Engineer: The target is a DUF1934 domain-containing protein from Paenibacillus.

Target sequence: MTDRAIVTISLRSDIDGEVEENVFQGEWFRKGGTVFILYQEDGEGGGSVRTMIRWRDGELSVTRRGDVESQQKFSAGARHTGHYESEHASFHLETDTRLLIVQFGDLAKAGPSEEQLRPELPMLLIWHYRLLVNDEPTGEFIIRLQAEELLT

Starting binder: MSSEQRKGYRLFRRLRGWQYIVWGRFILEGRAPTPEQAEVFWDYLALTLELNRAFANGEASGEHFEAMKRLIAKAKAAGLDVTELEEALREAE

The two are predicted to dock like this:
Amino acid sequence: MTDRAIVTISLRSDIDGEVEENVFQGEWFRKGGTVFILYQEDGEGGGSVRTMIRWRDGELSVTRRGDVESQQKFSAGARHTGHYESEHASFHLETDTRLLIVQFGDLAKAGPSEEQLRPELPMLLIWHYRLLVNDEPTGEFIIRLQAEELLT
Amino acid sequence: MSSEQRKGYRLFRRLRGWQYIVWGRFILEGRAPTPEQAEVFWDYLALTLELNRAFANGEASGEHFEAMKRLIAKAKAAGLDVTELEEALREAE
Repeated sequence: MTDRAIVTISLRSDIDGEVEENVFQGEWFRKGGTVFILYQEDGEGGGSVRTMIRWRDGELSVTRRGDVESQQKFSAGARHTGHYESEHASFHLETDTRLLIVQFGDLAKAGPSEEQLRPELPMLLIWHYRLLVNDEPTGEFIIRLQAEELLT
Repeated sequence: MSSEQRKGYRLFRRLRGWQYIVWGRFILEGRAPTPEQAEVFWDYLALTLELNRAFANGEASGEHFEAMKRLIAKAKAAGLDVTELEEALREAE
């Protein structure tokens, strides 16, 4: 297993029952027990946003740079503050995470001891959280992200 | 509440729900709003303060309903998906 790969990223998002699915091409790499997923989202009007997802030890962070500067963090049962900034709007964010699940490799997992194997592809992330924007609840989010090595 | 006030209140609830989903998507997807879209957000905040007051006091009127219609039209002109709101408006009219 190499320490980095070009991946297809399948993202399914559910906001209060409204489901969307998106596919990106990006990079996946690991350094020790930390995983990074990088991909780009293009905006209308000529701008772009680069997204970095970092996972380590049960904590997930999503950082955006470009036309939007933002950061959000997630870990099961925890609340984190974050921010979102753009030219015309800025928000204070809070995420109240109920569930964060990660799976690496073959779906058939070994043993009752769930000692985490080295991060590997394919990778699955599922997290469920409530988002507050400027202290107002905006909804329940259920996000499923799957990263798979791009077939060549 | 009168029949007209109930129709206005139903539209207001739909507008609030729609606004939460729209901005949730901007945040989730890391999208920057255009100036026109940001103006819709700020206009919504101002309108919702007045709507909360008017409905709480039983003072909601046709002018409040027309203000919501104007906001929906502005959101559409700004490129936001207002399909749900247009359906809600047709049901209320």

Analyst: All structures and binding effects here come from computation, not measurement.

Engineer: Binder Leu28, in helix 1, rests against target Ile143 and hydrogen-bonds through its backbone to target Arg64. Binder Ala32, in the following loop, touches target Asp67. Which way does affinity move with p.Leu28Tyr + p.Ala32Arg?

Analyst: Downward, by prediction, so the start remains the current lead. No reliable binding arrangement emerges. The larger side chains may crowd the interface, but neither can be blamed individually.

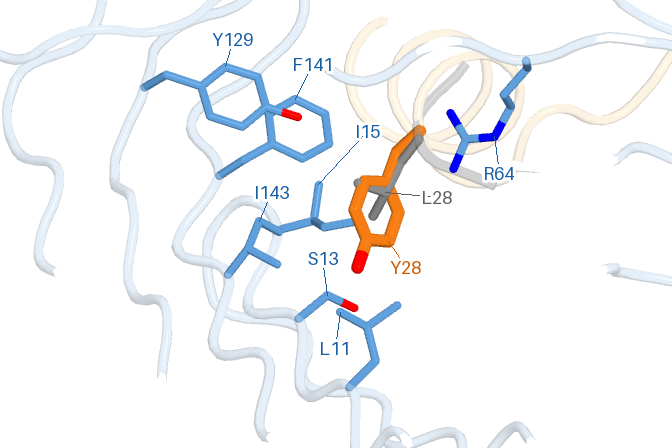
The p.Leu28Tyr site, old side chain gray and new orange, with target residues including Ile15, Arg64 and Ile143 in blue. The close-ups each come from a single predicted structure, whose polar contacts are dashed; the description keeps to bonds found in a majority of the models.

Engineer: Binder Arg25, in helix 1, hydrogen-bonds to the target's Ser13 and Glu18 backbone, lies against its Ile15 and forms a salt bridge with its Glu20. Is p.Arg25Ala worth synthesizing for tighter binding?

Analyst: No, it is predicted to bind worse, and its placement becomes uncertain. Alanine lacks the reach, charge and hydrogen-bond donors that probably anchor arginine to these strands.

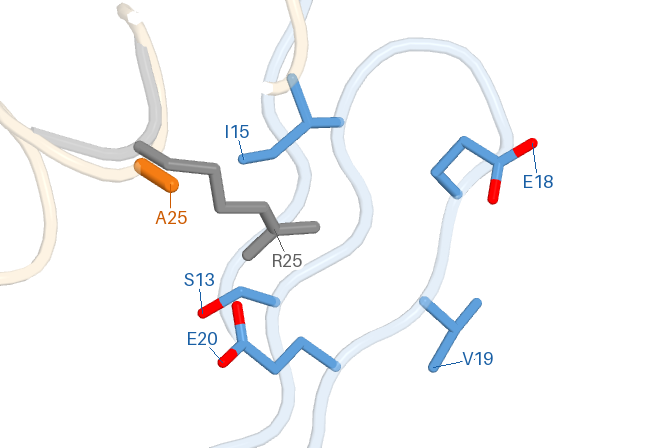
The p.Arg25Ala site with target Ser13, Ile15, Glu18 and Glu20.

Engineer: Binder Pro35, in helix 2, leans on target His88. Rate p.Pro35Asp as positive, negative or null for affinity.

Analyst: Null, the predictions suggest, so it is not kept. Aspartate still meets His88, which apparently does not require a proline ring. Elsewhere, binder Leu28 gains contact with target Ile15, while binder Ile27 loses target Val133.

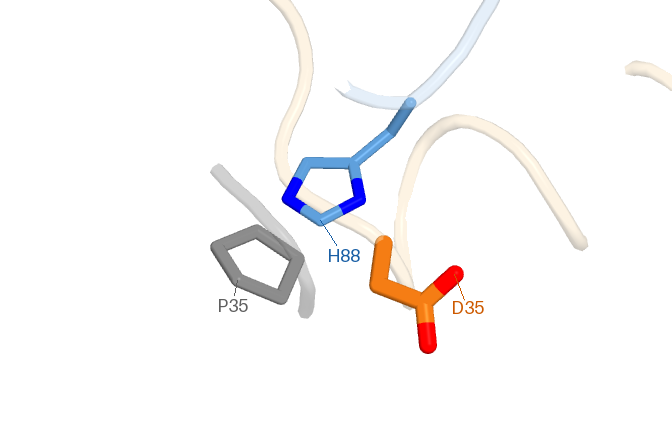
The p.Pro35Asp site beside target His88.

Engineer: In the binder's loop, Gly30 grazes target Val49, Arg64 and Val68. Does p.Gly30Trp + p.Pro35His, which also replaces the proline against target His88, bind more tightly than the current lead?

Analyst: No, less tightly in the prediction, with no dependable pose. Tryptophan may not fit where glycine sits, though the histidine could also contribute.

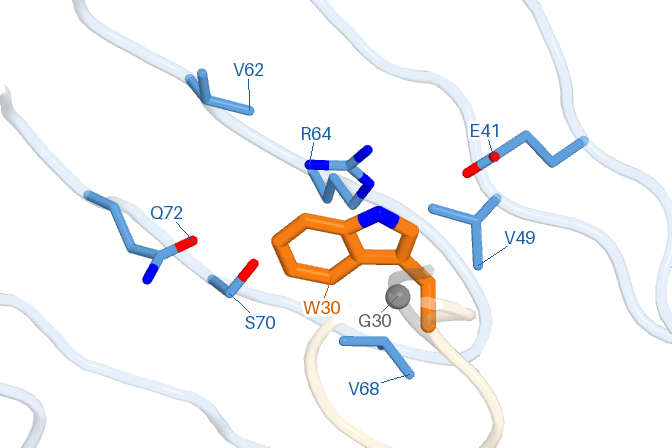
The p.Gly30Trp site with target residues including Val49, Arg64 and Val68.

Engineer: Back at binder Leu28, which contacts target Ile143 and Arg64, where does affinity go with p.Leu28Val?

Analyst: Nowhere; predicted affinity stays put, and leucine stays. Valine keeps the backbone hydrogen bond to Arg64 and touches target Ile15 and Phe141 instead of Ile143. One hydrophobic contact seems to substitute for another.

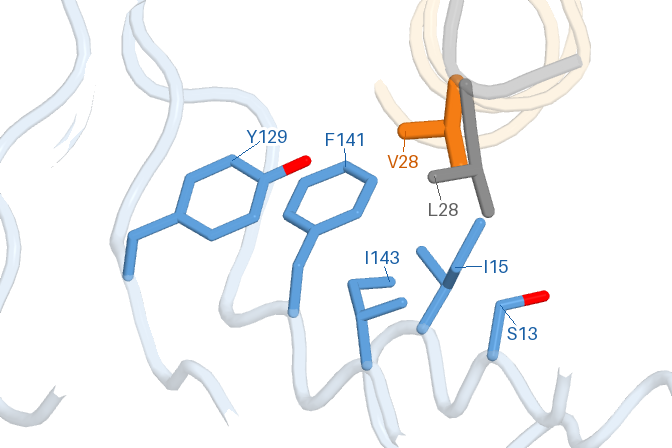
The p.Leu28Val site with target Ile15, Phe141 and Ile143.

Engineer: Binder Arg31, in the loop, makes a backbone hydrogen bond to target Tyr84. Is p.Arg31Glu worth making for higher affinity?

Analyst: No, expect weaker binding. The complex is too uncertain to read contacts from. A backbone bond does not explain a side-chain preference, but the charge reversal may be unfavorable in a loop that passes target Asp67.

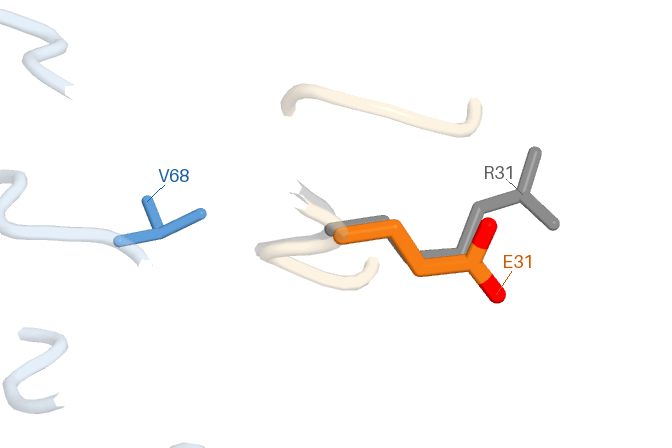
The p.Arg31Glu site near target Val68.

Engineer: In binder helix 2, Trp42 only brushes target His88, and Leu49 has no consistent target contact. Is p.Trp42Gln + p.Leu49Lys positive, negative or null?

Analyst: Positive, most likely, for predicted affinity, and this design becomes the current lead. Neither new residue holds a contact with the target, so the contacts do not explain the gain. Polar side chains may simply suit these positions better.

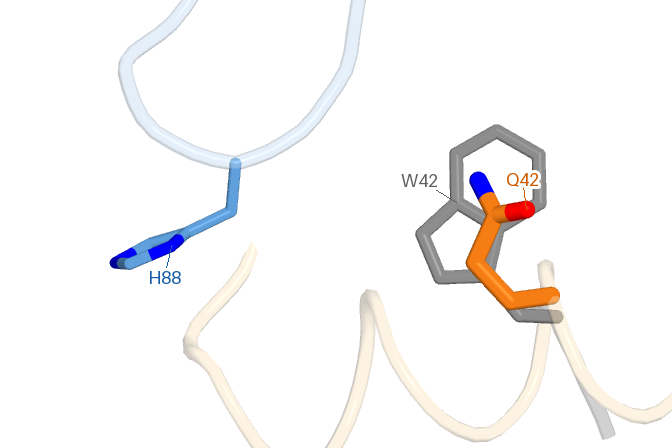
The p.Trp42Gln site near target His88.

Engineer: On that helix, binder Pro35 meets target His88 and binder Phe41 meets target Phe91. Does p.Pro35Glu + p.Phe41Asn bind more tightly than the current lead?

Analyst: No, about as tightly, as modelled, so neither mutation is carried forward. Glutamate keeps the His88 contact, while asparagine hardly reaches Phe91. That aromatic pairing looks dispensable, unless the two mutations offset each other.

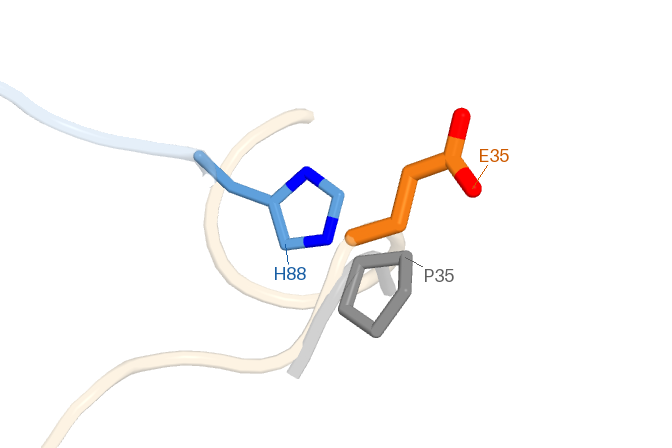
The p.Pro35Glu site beside target His88.

Engineer: Binder Ala38, in helix 2, also sits against target His88. Which direction does affinity take with p.Ala38Ile?

Analyst: Sharply downward, by prediction, and the binder cannot be placed with confidence. The helix probably lies so close to this target loop that a methyl group fits, whereas a larger, branched side chain pushes them apart.

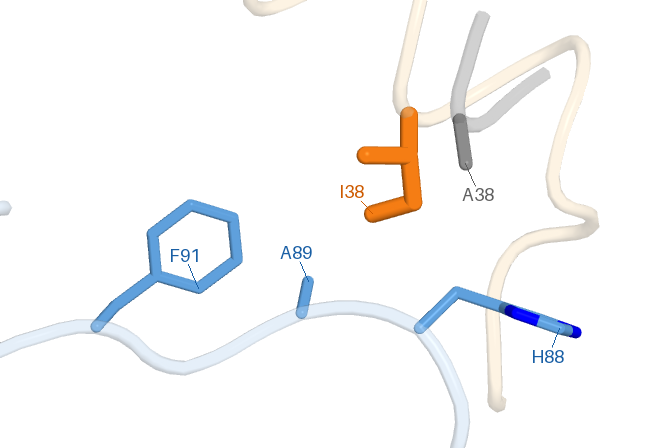
The p.Ala38Ile site with target His88, Ala89 and Phe91.

Engineer: In helix 1, binder Tyr20 lies on target Glu136 and Thr138, while binder Ile21 skims target Ile15, Asp16 and Glu18. Is p.Tyr20Ser + p.Ile21Arg worth synthesizing for tighter binding?

Analyst: Yes, likely worth it: predicted binding is far better, making this the current lead. Ser20 hydrogen-bonds to the target's Asp16 and Thr138 backbone, and Arg21 rests against target Glu18. A small hydroxyl-bearing residue and a positive charge plausibly suit this acidic patch, although their contributions cannot be separated.

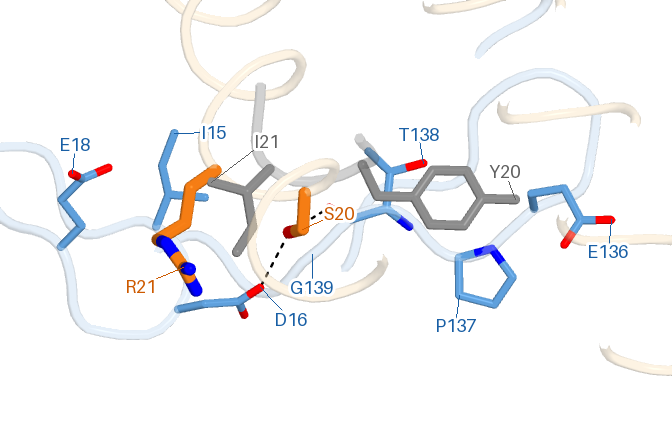
The p.Tyr20Ser + p.Ile21Arg sites with target residues including Asp16, Glu18, Glu136 and Thr138.

Engineer: Binder Arg31 still bonds through its backbone to target Tyr84. How do you rate p.Arg31Tyr: positive, negative or null?

Analyst: Negative, most likely, for computed affinity. Tyrosine preserves that bond, so the contacts leave the loss unexplained. Since glutamate also fares worse here, arginine's positive charge may matter.

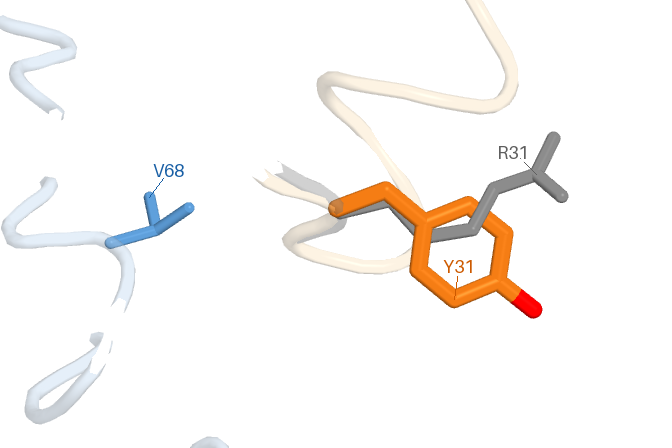
The p.Arg31Tyr site near target Val68.

Engineer: Binder Arg25 engages target Ser13, Ile15, Glu18 and Glu20, and binder Ala32 touches target Asp67. Does p.Arg25Gly + p.Ala32Val bind more tightly than the current lead?

Analyst: No, it is predicted to bind less tightly. Valine still touches Asp67, but glycine retains none of arginine's contacts, and binder Leu28 loses target Ile15. The missing arginine is the likelier cause, given that replacing it with alanine alone also hurts.

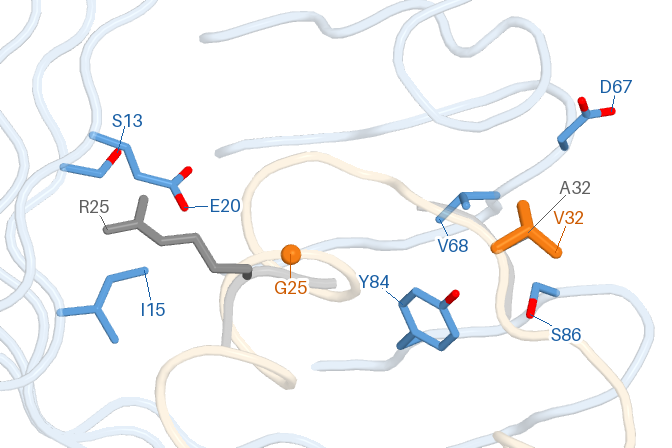
The p.Arg25Gly + p.Ala32Val sites with target residues including Ser13, Ile15, Glu20 and Asp67.

Engineer: Binder Thr48, in helix 2, lies against target Glu136. Which way does affinity move with p.Thr48Val?

Analyst: Upward, in the prediction, and valine joins the current lead. It touches the same residue, so no new contact accounts for this. Valine is similar in shape but replaces the hydroxyl with a methyl, which may sit better against the nonpolar stem of the glutamate.

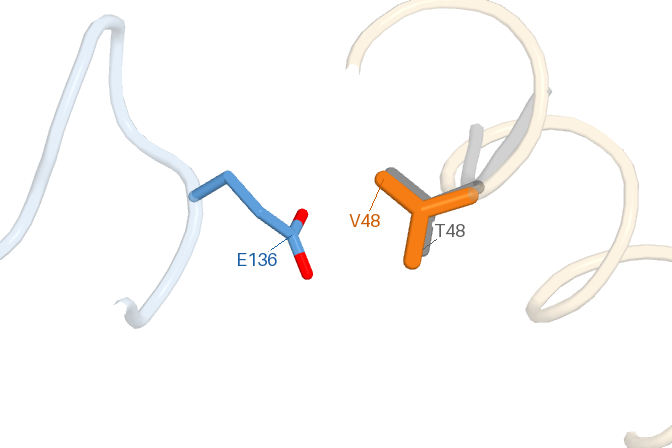
The p.Thr48Val site beside target Glu136.

Engineer: Binder Gly30 still makes only glancing contact with target Val49, Arg64 and Val68. Is p.Gly30Glu worth making if I want tighter binding?

Analyst: No, its predicted binding is far worse. Glutamate just grazes Val49. Elsewhere, binder Gln19 gains contact with target Thr138, and binder Ser20 picks up hydrogen bonds to the target's Asp16 and Thr138 backbone, which come and go between designs. Those gains do not explain the drop. Together with the tryptophan design, it suggests that the loop needs glycine's small size or backbone freedom.

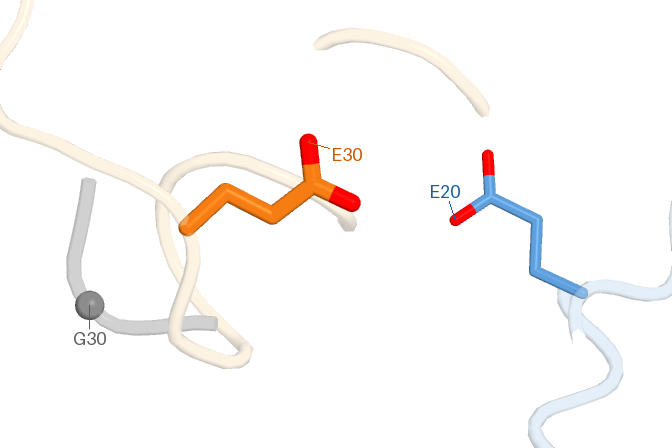
The p.Gly30Glu site with target Glu20, the old binder laid onto the new pose.

Engineer: Binder Trp23, in helix 1, touches target Phe91 in the starting design but has no lasting target contact in the current lead. Rate p.Trp23Leu as positive, negative or null.

Analyst: Positive, most likely, for modelled affinity, so this becomes the current lead. Leucine nestles against target Phe91, Val133 and Thr138. The smaller side chain probably fits this largely hydrophobic patch better than the rigid indole ring.

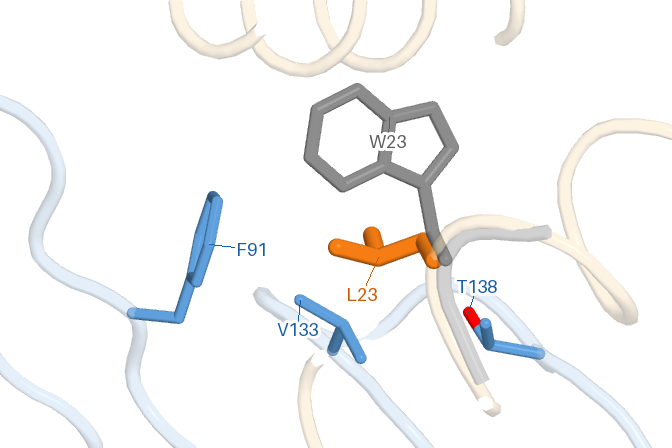
The p.Trp23Leu site with target Phe91, Val133 and Thr138.

Engineer: Binder Leu28 now touches target Ile15, Phe141 and Ile143 and keeps its backbone bond to target Arg64. Does p.Leu28Asp bind more tightly than the current lead?

Analyst: No, about as tightly by prediction, so leucine remains. Aspartate keeps those contacts except Ile143 and adds a hydrogen bond to target Ser13. Binder Arg25 gains a bond to that serine's backbone but loses its salt bridge with target Glu20. The gains and losses may cancel.

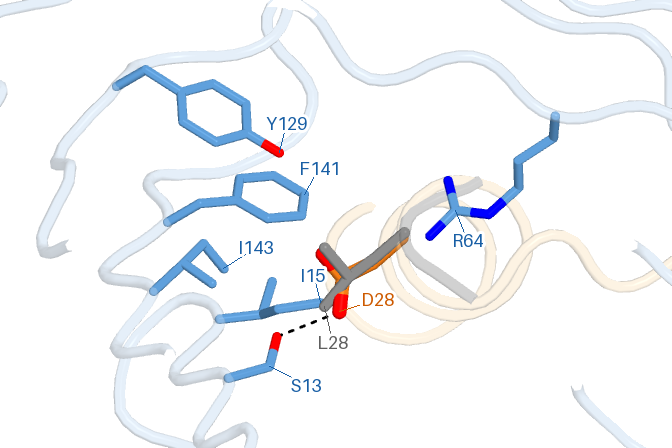
The p.Leu28Asp site with target residues including Ser13, Ile15, Arg64 and Phe141.

Engineer: Which design ranks best overall?

Analyst: The one carrying p.Tyr20Ser + p.Ile21Arg + p.Trp23Leu + p.Trp42Gln + p.Thr48Val + p.Leu49Lys. It is predicted to bind far better than the start, with a confidently modelled interface.

Final sequence: MSSEQRKGYRLFRRLRGWQSRVLGRFILEGRAPTPEQAEVFQDYLALVKELNRAFANGEASGEHFEAMKRLIAKAKAAGLDVTELEEALREAE

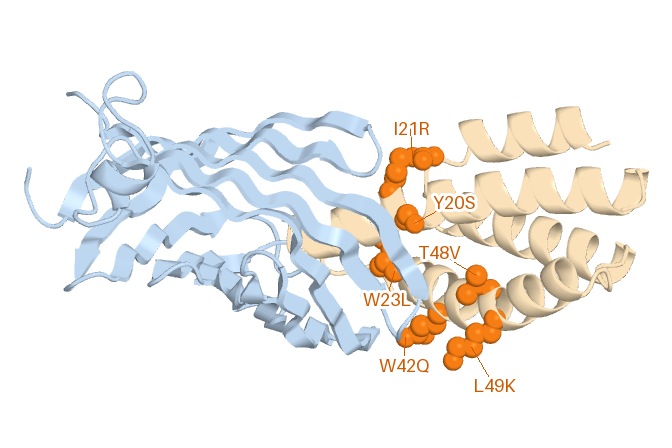
The whole final complex, target pale blue and binder pale orange, with side chains that differ from the start as orange spheres.

Engineer: What does this target want from a binder?

Analyst: In binder helix 1, the predictions favor Arg25 against target Ser13 and Glu20, and the Ser20 and Arg21 pair near target Thr138 and Glu18. They favor a medium-sized hydrophobic residue, Leu23, against target Phe91 and Val133. Binder Ile27, never varied, covers target Tyr84, Leu93 and Leu131, and the backbones of binder residues 27 and 28 bond to target Arg64.

Further along the binder, they favor Gly30 and Arg31 in the loop, a small Ala38 against target His88, Val48 against target Glu136, and the polar pair Gln42 and Lys49. Binder position 28 tolerates valine or aspartate, and position 35 tolerates acidic residues. The predictions argue against stripping the side chain from Arg25, replacing Arg31, or adding bulk at positions 30 and 38.